The binder covers a patch of flavin reductase where a largely nonpolar loop lies among charged side chains, chiefly aspartates and arginines.

Target sequence: MTIHGDHPFLPPESERSPVRRLRGRLPSPVSLWTSSYDGKRAGLTVSSMLVADGEPGYVIGLIDPDSDLWETLRQARTAVVALLGAPQQQLADAFGYVAPAPGGPFRLIDWTDTEWGPAPTGVTTWAGCTLTTPDPPEVGWALQVQLEIAHVELAPDEVPPLVHRRGRYSTA

Starting design, a helical minibinder of 74 residues: RKNSPKRMLKFVFDFFKYQKKNGGEISEESFRRFMRANGYDPDDEELLKRFENYNEFYKEDPDVFFDHMREQLR

The predicted pose of the binder on its target:
Amino acid sequence: MTIHGDHPFLPPESERSPVRRLRGRLPSPVSLWTSSYDGKRAGLTVSSMLVADGEPGYVIGLIDPDSDLWETLRQARTAVVALLGAPQQQLADAFGYVAPAPGGPFRLIDWTDTEWGPAPTGVTTWAGCTLTTPDPPEVGWALQVQLEIAHVELAPDEVPPLVHRRGRYSTA
Amino acid sequence: RKNSPKRMLKFVFDFFKYQKKNGGEISEESFRRFMRANGYDPDDEELLKRFENYNEFYKEDPDVFFDHMREQLR
């Protein structure tokens, strides 16, 4: 085994964090955050997120600082946040670094360009959002990113939601 | 950051690179040994699920697999 400079493969603490196990027991919504900047699209499946009701409303999510999504969102200052349903497990896995999508995950469905980024075409509920935390605080190993909701599209028919649990997606 | 989805996938990719370099067997059992040797719980469901999905891809086309992983983990 080769270890080079950075030490992600050095022996871990003697016990794995029980916080990871706690998170795995928390049933969580599954969202897909997408953005585009300078002709380039990025997306990330986000299950550590919430929606704050208000005028305006907000979305808060815990975002991997190493993700292409954060790189793009930070520059674009806009994002689409889509709520994924049960039929969209493949899409969630592809954008979540869980399963491969040869040719890239954006090929998996059709997209509509919006002023906030690419949105799923058709029957998906999504929000068009603007970034309110361009320098977000670190929380645990993630960035706490806040978005202001500028626009909401509601799917005409509800499908069972995709729920993240024990590192797997399922339906409620 | 050990627990990010990208870092977990990078660990899976490190396994495939290591076994290819050393002519080692690619299987769930050898991946579990690799996990243990690197301080991970060999029953970690998130790593095992990623291995399962990407091993299926690797078996279908190893060259495309390596090109894809390099691009995805850039």

All structures and changes in binding described here come from computation, and none from measurement. Each mutant carries swaps in the binder and is compared with the reference, the best design so far.

## Mutant 1

What happens when helix 3 takes both E46S and Y54W?

Prediction: The pair is computed to be strongly unfavorable. In the reference, binder Glu46 touches target Gly167, while binder Tyr54 lies along target Val98, Ala99 and Pro100 and hydrogen-bonds to the backbone there. The mutant cannot be placed reliably, so neither swap can be singled out.

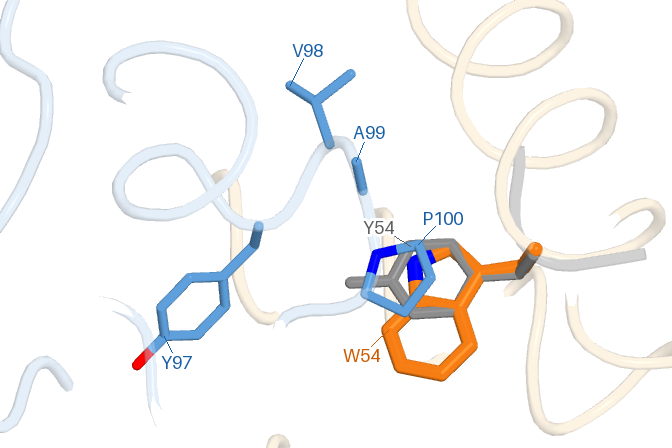
Y54W beside target Tyr97 to Pro100, with the old side chain gray, the new one orange and target residues blue. Each close-up shows one of several predicted models, with close polar atoms joined by dashes; the text counts only contacts that most of the models share.

## Mutant 2

Does K2P, in the binder's opening loop, matter?

Prediction: The swap is computed to be favorable, and it joins the reference. The lysine has no lasting partner, and the proline only grazes target Arg20. Contacts explain little here, though proline may help by stiffening the loop.

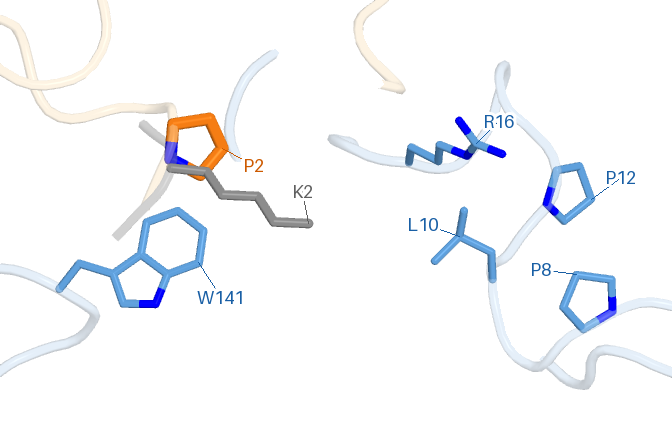
K2P with target Leu10, Arg16 and Trp141.

## Mutant 3

How does R36W in helix 2 fare alongside Q72R in helix 4?

Prediction: Together they are computed to be favorable, and both are kept. Binder Trp36 meets target Ile3 and His7, where the arginine had no steady contact. Binder Arg72 rests on target Tyr97 as the glutamine did, but also reaches target Pro105 and hydrogen-bonds to Tyr97 and the Ala94 backbone. Elsewhere, binder Lys6 gains a salt bridge to target Asp68. Either swap could supply the benefit.

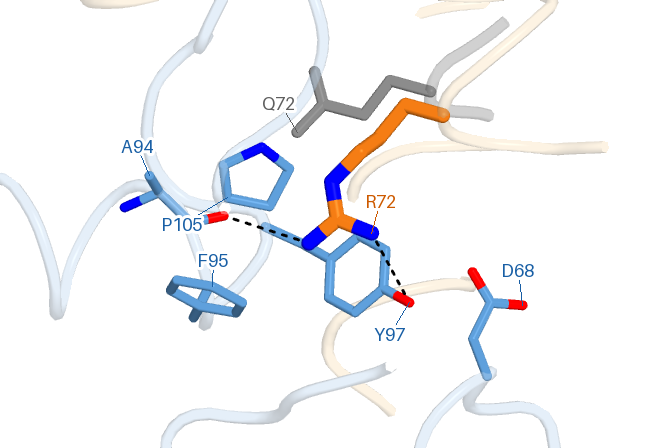
Q72R with target Ala94, Tyr97 and Pro105.

## Mutant 4

What if Y54W returns, now paired with K49R in the same helix?

Prediction: This combination is computed to be favorable and becomes the reference. Binder Arg49 adds a salt bridge to target Asp93, although, like the lysine, it sits near the target's positive Arg168. Binder Trp54 still covers target Ala99 and Pro100, with its hydrogen bond moving from the Ala99 backbone to that of Val98; binder Asn53 loses its own bond there. Tryptophan can evidently fit, which casts suspicion on E46S in the first mutant, though the background differs.

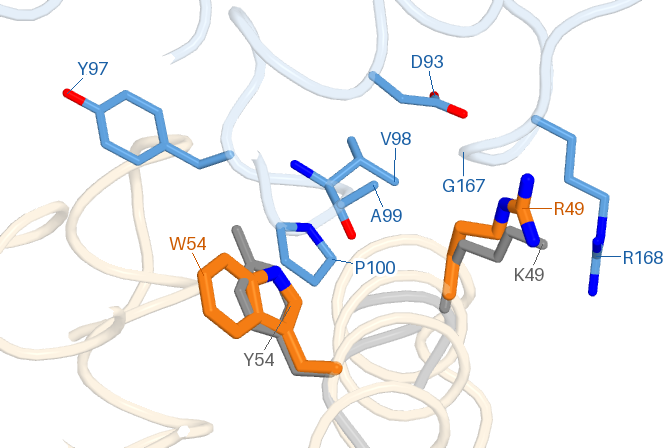
Y54W and K49R with target Asp93, Val98, Ala99, Pro100 and Arg168.

## Mutant 5

What follows from K6L in helix 1 and E45A in helix 3?

Prediction: The change is computed to be strongly unfavorable. Binder Leu6 keeps the lysine's contact with target Tyr97 and touches Asp66 and Ser67, but brings no charge to that acidic stretch. Binder Ala45 only brushes target Arg166, where the glutamate rested, and binder Arg50 loses its hydrogen bond to the target's Tyr97 backbone. Lost charge pairing at either site is a plausible cause.

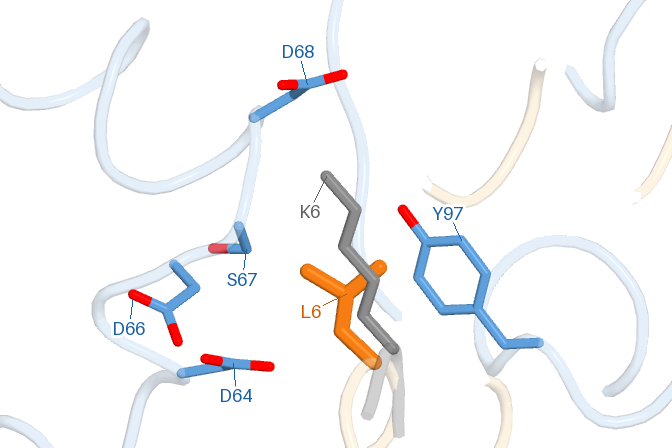
K6L with target Asp64, Asp66, Asp68 and Tyr97.

## Mutant 6

What does D41Y do in the binder's central loop?

Prediction: It is computed to be neutral, so the reference stays. The aspartate's salt bridge to target Arg21 gives way to a ring lying against target Arg16 and Arg21. Binder Asp43 takes over the bridge, which may compensate.

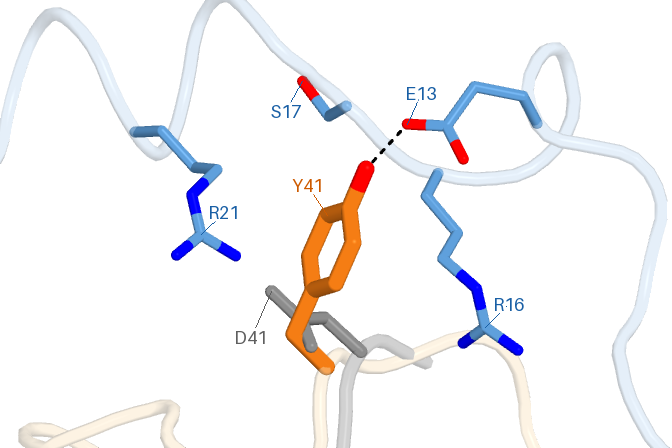
D41Y with target Arg16 and Arg21.

## Mutant 7

How about N38R in helix 2 with F57D in helix 3?

Prediction: These swaps are computed to be highly unfavorable. Binder Asn38 has no regular partner, whereas binder Phe57 lies against target Pro100 and Pro102. Putting a short acid beside nonpolar proline rings is the likelier problem, but the mutant has no dependable modelled position to inspect.

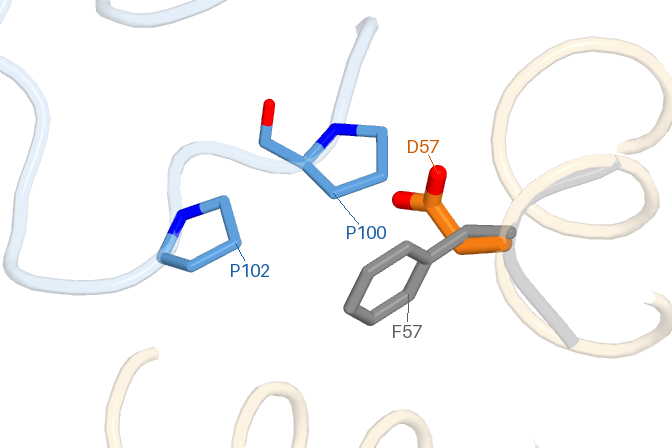
F57D, laid onto the earlier design's pose, with target Pro100 and Pro102.

## Mutant 8

And what of F57E, combined with D41I in the central loop?

Prediction: The pair is computed to be neutral and is not kept. Binder Ile41 trades the salt bridge to target Arg21 for packing against target Glu13, Arg16 and Arg21. Binder Glu57 retains target Pro100 but loses Pro102. An acid is therefore tolerable here, perhaps because glutamate is longer than aspartate, or because the isoleucine offsets a loss.

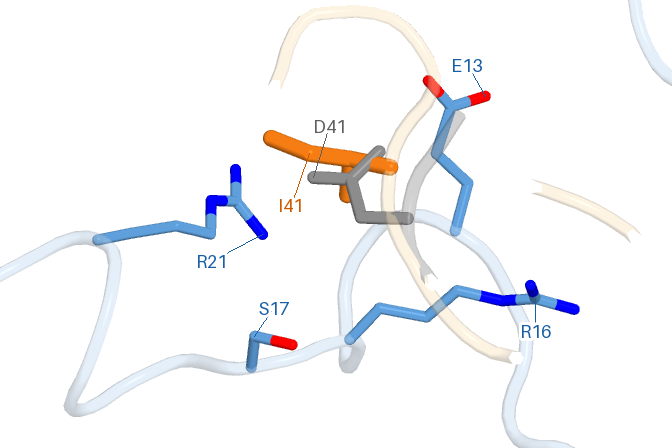
D41I with target Glu13, Arg16 and Arg21.

## Mutant 9

Does the neighboring loop swap P42Y make a difference?

Prediction: Essentially no change is computed, and the reference stands. The proline has no stable contact in this reference, and the tyrosine merely skims target Met1. Nearby binder aspartates gain polar contacts without evident benefit.

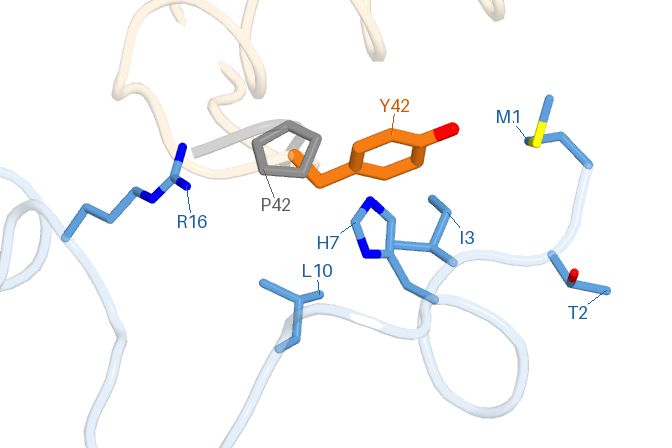
P42Y with target Met1, Leu10 and Arg16.

## Mutant 10

What comes of L47Y in helix 3?

Prediction: This too is computed to be neutral, and the leucine stays. Either side chain hardly reaches target Arg20, suggesting a position at the margin of the interface.

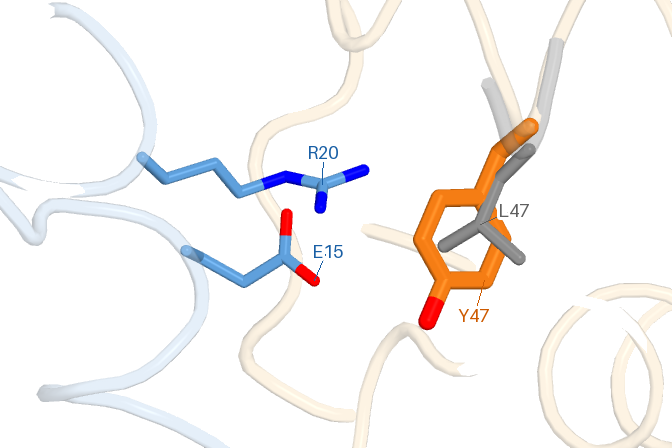
L47Y with target Glu15 and Arg20.

## Mutant 11

Farther along helix 3, what is the effect of N53L?

Prediction: Leucine is computed to be favorable and is carried forward. Both side chains sit against target Val98 and Ala99, but the asparagine has already lost its hydrogen bond there. A nonpolar group probably suits these neighbors better than an unpaired amide. The gain comes even though binder Arg72 loses its hydrogen bond to target Tyr97.

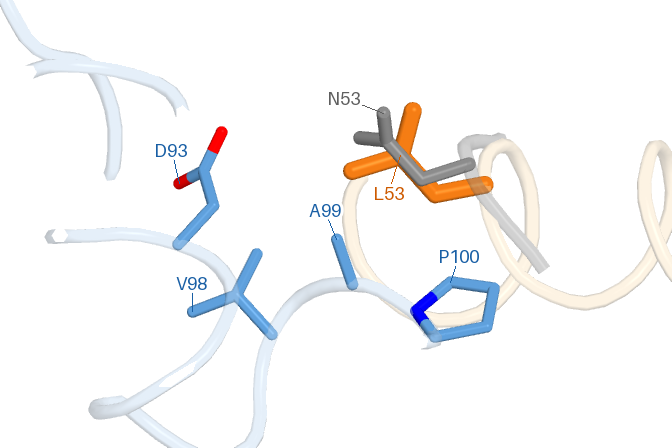
N53L with target Val98 and Ala99.

## Mutant 12

Where do D43N in the central loop and F57R in helix 3 lead?

Prediction: The result is computed to be strongly unfavorable. Binder Asn43 gives up the aspartate's salt bridge to target Arg16 and only grazes Glu13, while binder Asp41 also lets go of that arginine. Binder Arg57 touches target Pro100 but, unlike phenylalanine, misses Pro102. Both sites lose something, so the cost cannot be assigned to one.

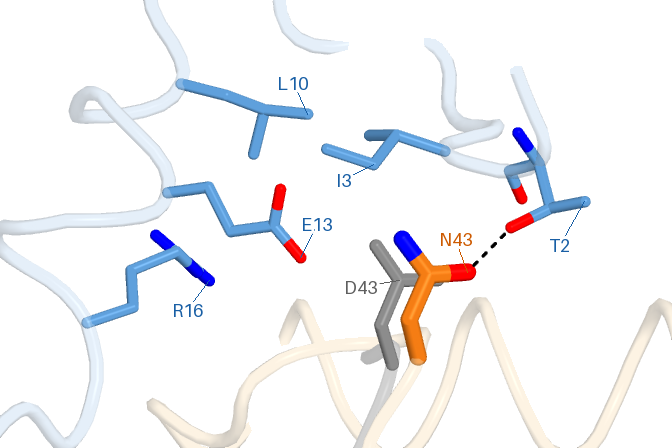
D43N with target Glu13 and Arg16.

## Mutant 13

What if two arginines are replaced, through R33L in helix 2 and R72A in helix 4?

Prediction: Replacing both is computed to be very unfavorable. Binder Leu33 finds target Ile3, where the arginine had no steady partner. Binder Ala72, however, loses the hydrogen bond to the target's Ala94 backbone and scarcely reaches Tyr97. The shortening at position 72 seems the likelier cause, although it is not tested alone.

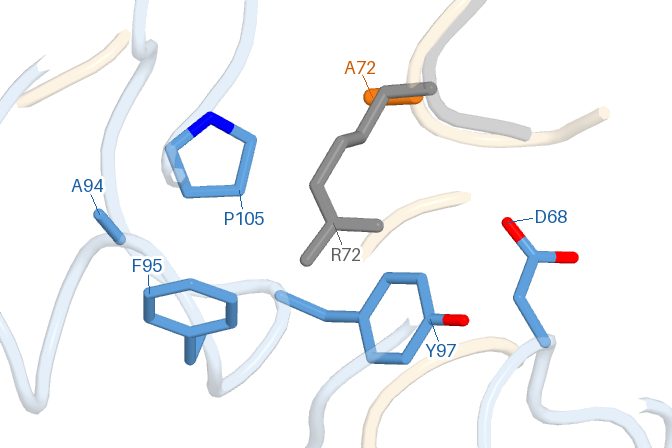
R72A with target Ala94, Tyr97 and Pro105.

## Mutant 14

How does helix 3 respond to E46G with the reversal W54Y?

Prediction: The mutant is computed to be strongly unfavorable. Binder Glu46 bridges to target Arg20 and Arg23 in the reference; glycine instead makes a backbone hydrogen bond to target Arg166. Binder Tyr54 resumes its original contacts, but the binder shifts and helix 1 loses contacts with target Asp64 and Asp66. Since tyrosine serves in earlier references, suspicion falls on glycine, which removes a charge and tends to loosen helices.

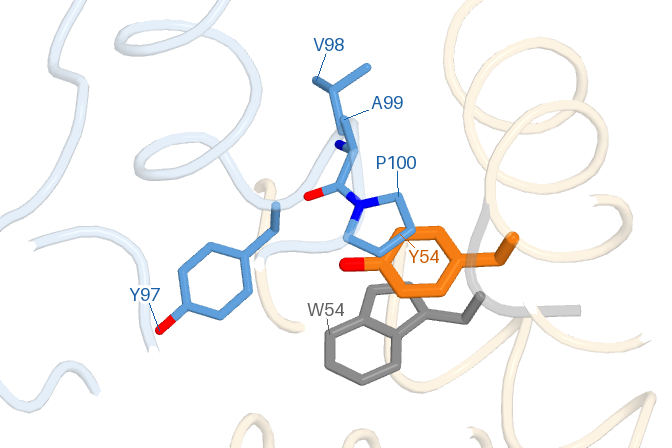
W54Y with target Val98, Ala99 and Pro100.

## Mutant 15

What does the reversal W36R do by itself?

Prediction: It is computed to be neutral, and the reference keeps tryptophan. The ring's contact with target Leu10 is exchanged for packing and a backbone hydrogen bond with target His7. This suggests that Q72R supplies most of the gain in mutant 3.

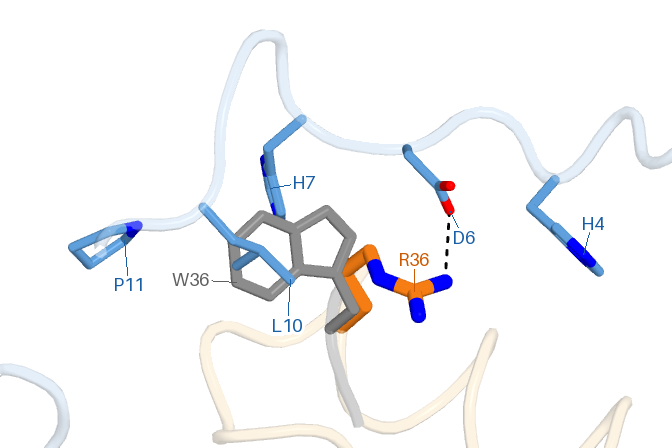
W36R with target His7 and Leu10.

## Mutant 16

What happens when E45Q and R49E alter the charges on helix 3?

Prediction: The two are computed to be unfavorable. Binder Glu49 pairs with target Arg168 and touches Val98, but faces a like charge at target Asp93, the arginine's former partner. Binder Gln45 has only slight contact with target Arg166, against which the glutamate rests. Pairing with Asp93 may matter more than pairing with Arg168, though E45Q could share the cost.

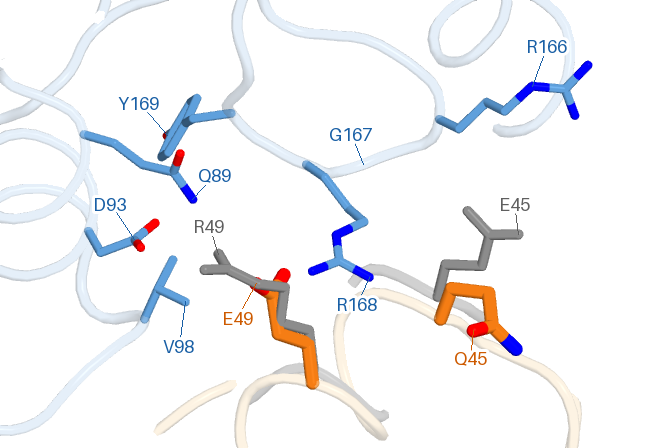
R49E and E45Q with target Asp93, Arg166 and Arg168.

## Mutant 17

How do K6V in helix 1 and R50Y in helix 3 fare?

Prediction: They are computed to be strongly unfavorable. Binder Lys6 engages target Asp64, Asp66, Asp68 and Tyr97, while binder Arg50 hydrogen-bonds to the backbone of target Gly96 and Tyr97. Valine and tyrosine presumably cannot reproduce this polar network, but no reliable complex emerges to separate their effects.

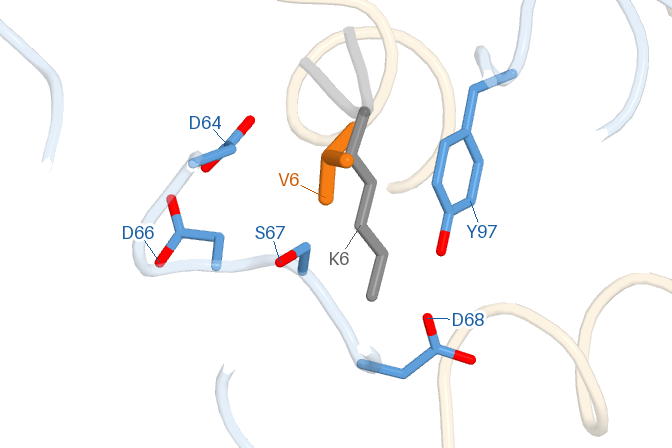
K6V with target Asp64, Asp66, Asp68 and Tyr97.

## What the target wants

The best design is mutant 11, which carries K2P, R36W, K49R, N53L, Y54W and Q72R. It is computed to be far more favorable than the start, and its interface is modelled with confidence.

Final sequence: RPNSPKRMLKFVFDFFKYQKKNGGEISEESFRRFMWANGYDPDDEELLRRFELWNEFYKEDPDVFFDHMRERLR

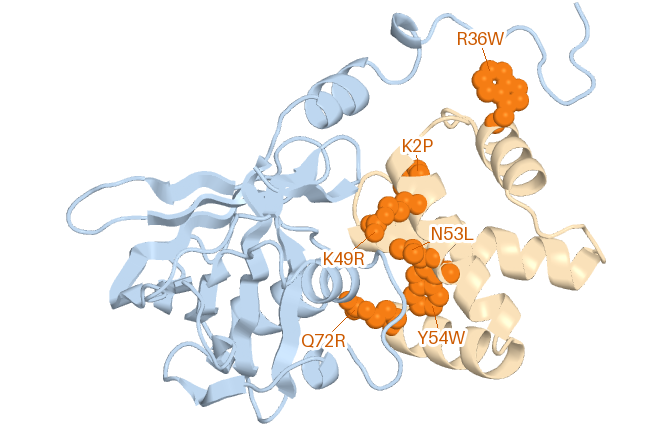
The final complex, with the target pale blue, the binder pale orange and side chains that differ from the start as orange spheres.

The predictions favor nonpolar cover for the target loop from Val98 to Pro102: leucine at binder position 53, an aromatic ring at 54 and, less certainly, phenylalanine at 57. They also favor long hydrogen-bond donors, binder Arg50 and Arg72, that reach the target backbone at Ala94, Gly96 and Tyr97.

Around this center, they favor matched charges: binder Lys6 with target Asp68, binder Arg49 with target Asp93, and binder Glu46 with target Arg20 and Arg23. Acids at binder positions 43 and 45 may help near target Arg16 and Arg166. Proline is favored at binder position 2, while 36, 41, 42 and 47 tolerate the alternatives tried.

The changes to avoid, by these predictions, are removing or reversing the matched charges, shortening binder Arg72, and probably placing aspartate or arginine at 57. Most of these preferences are inferred from paired swaps; among the gains, only K2P and N53L are tested alone.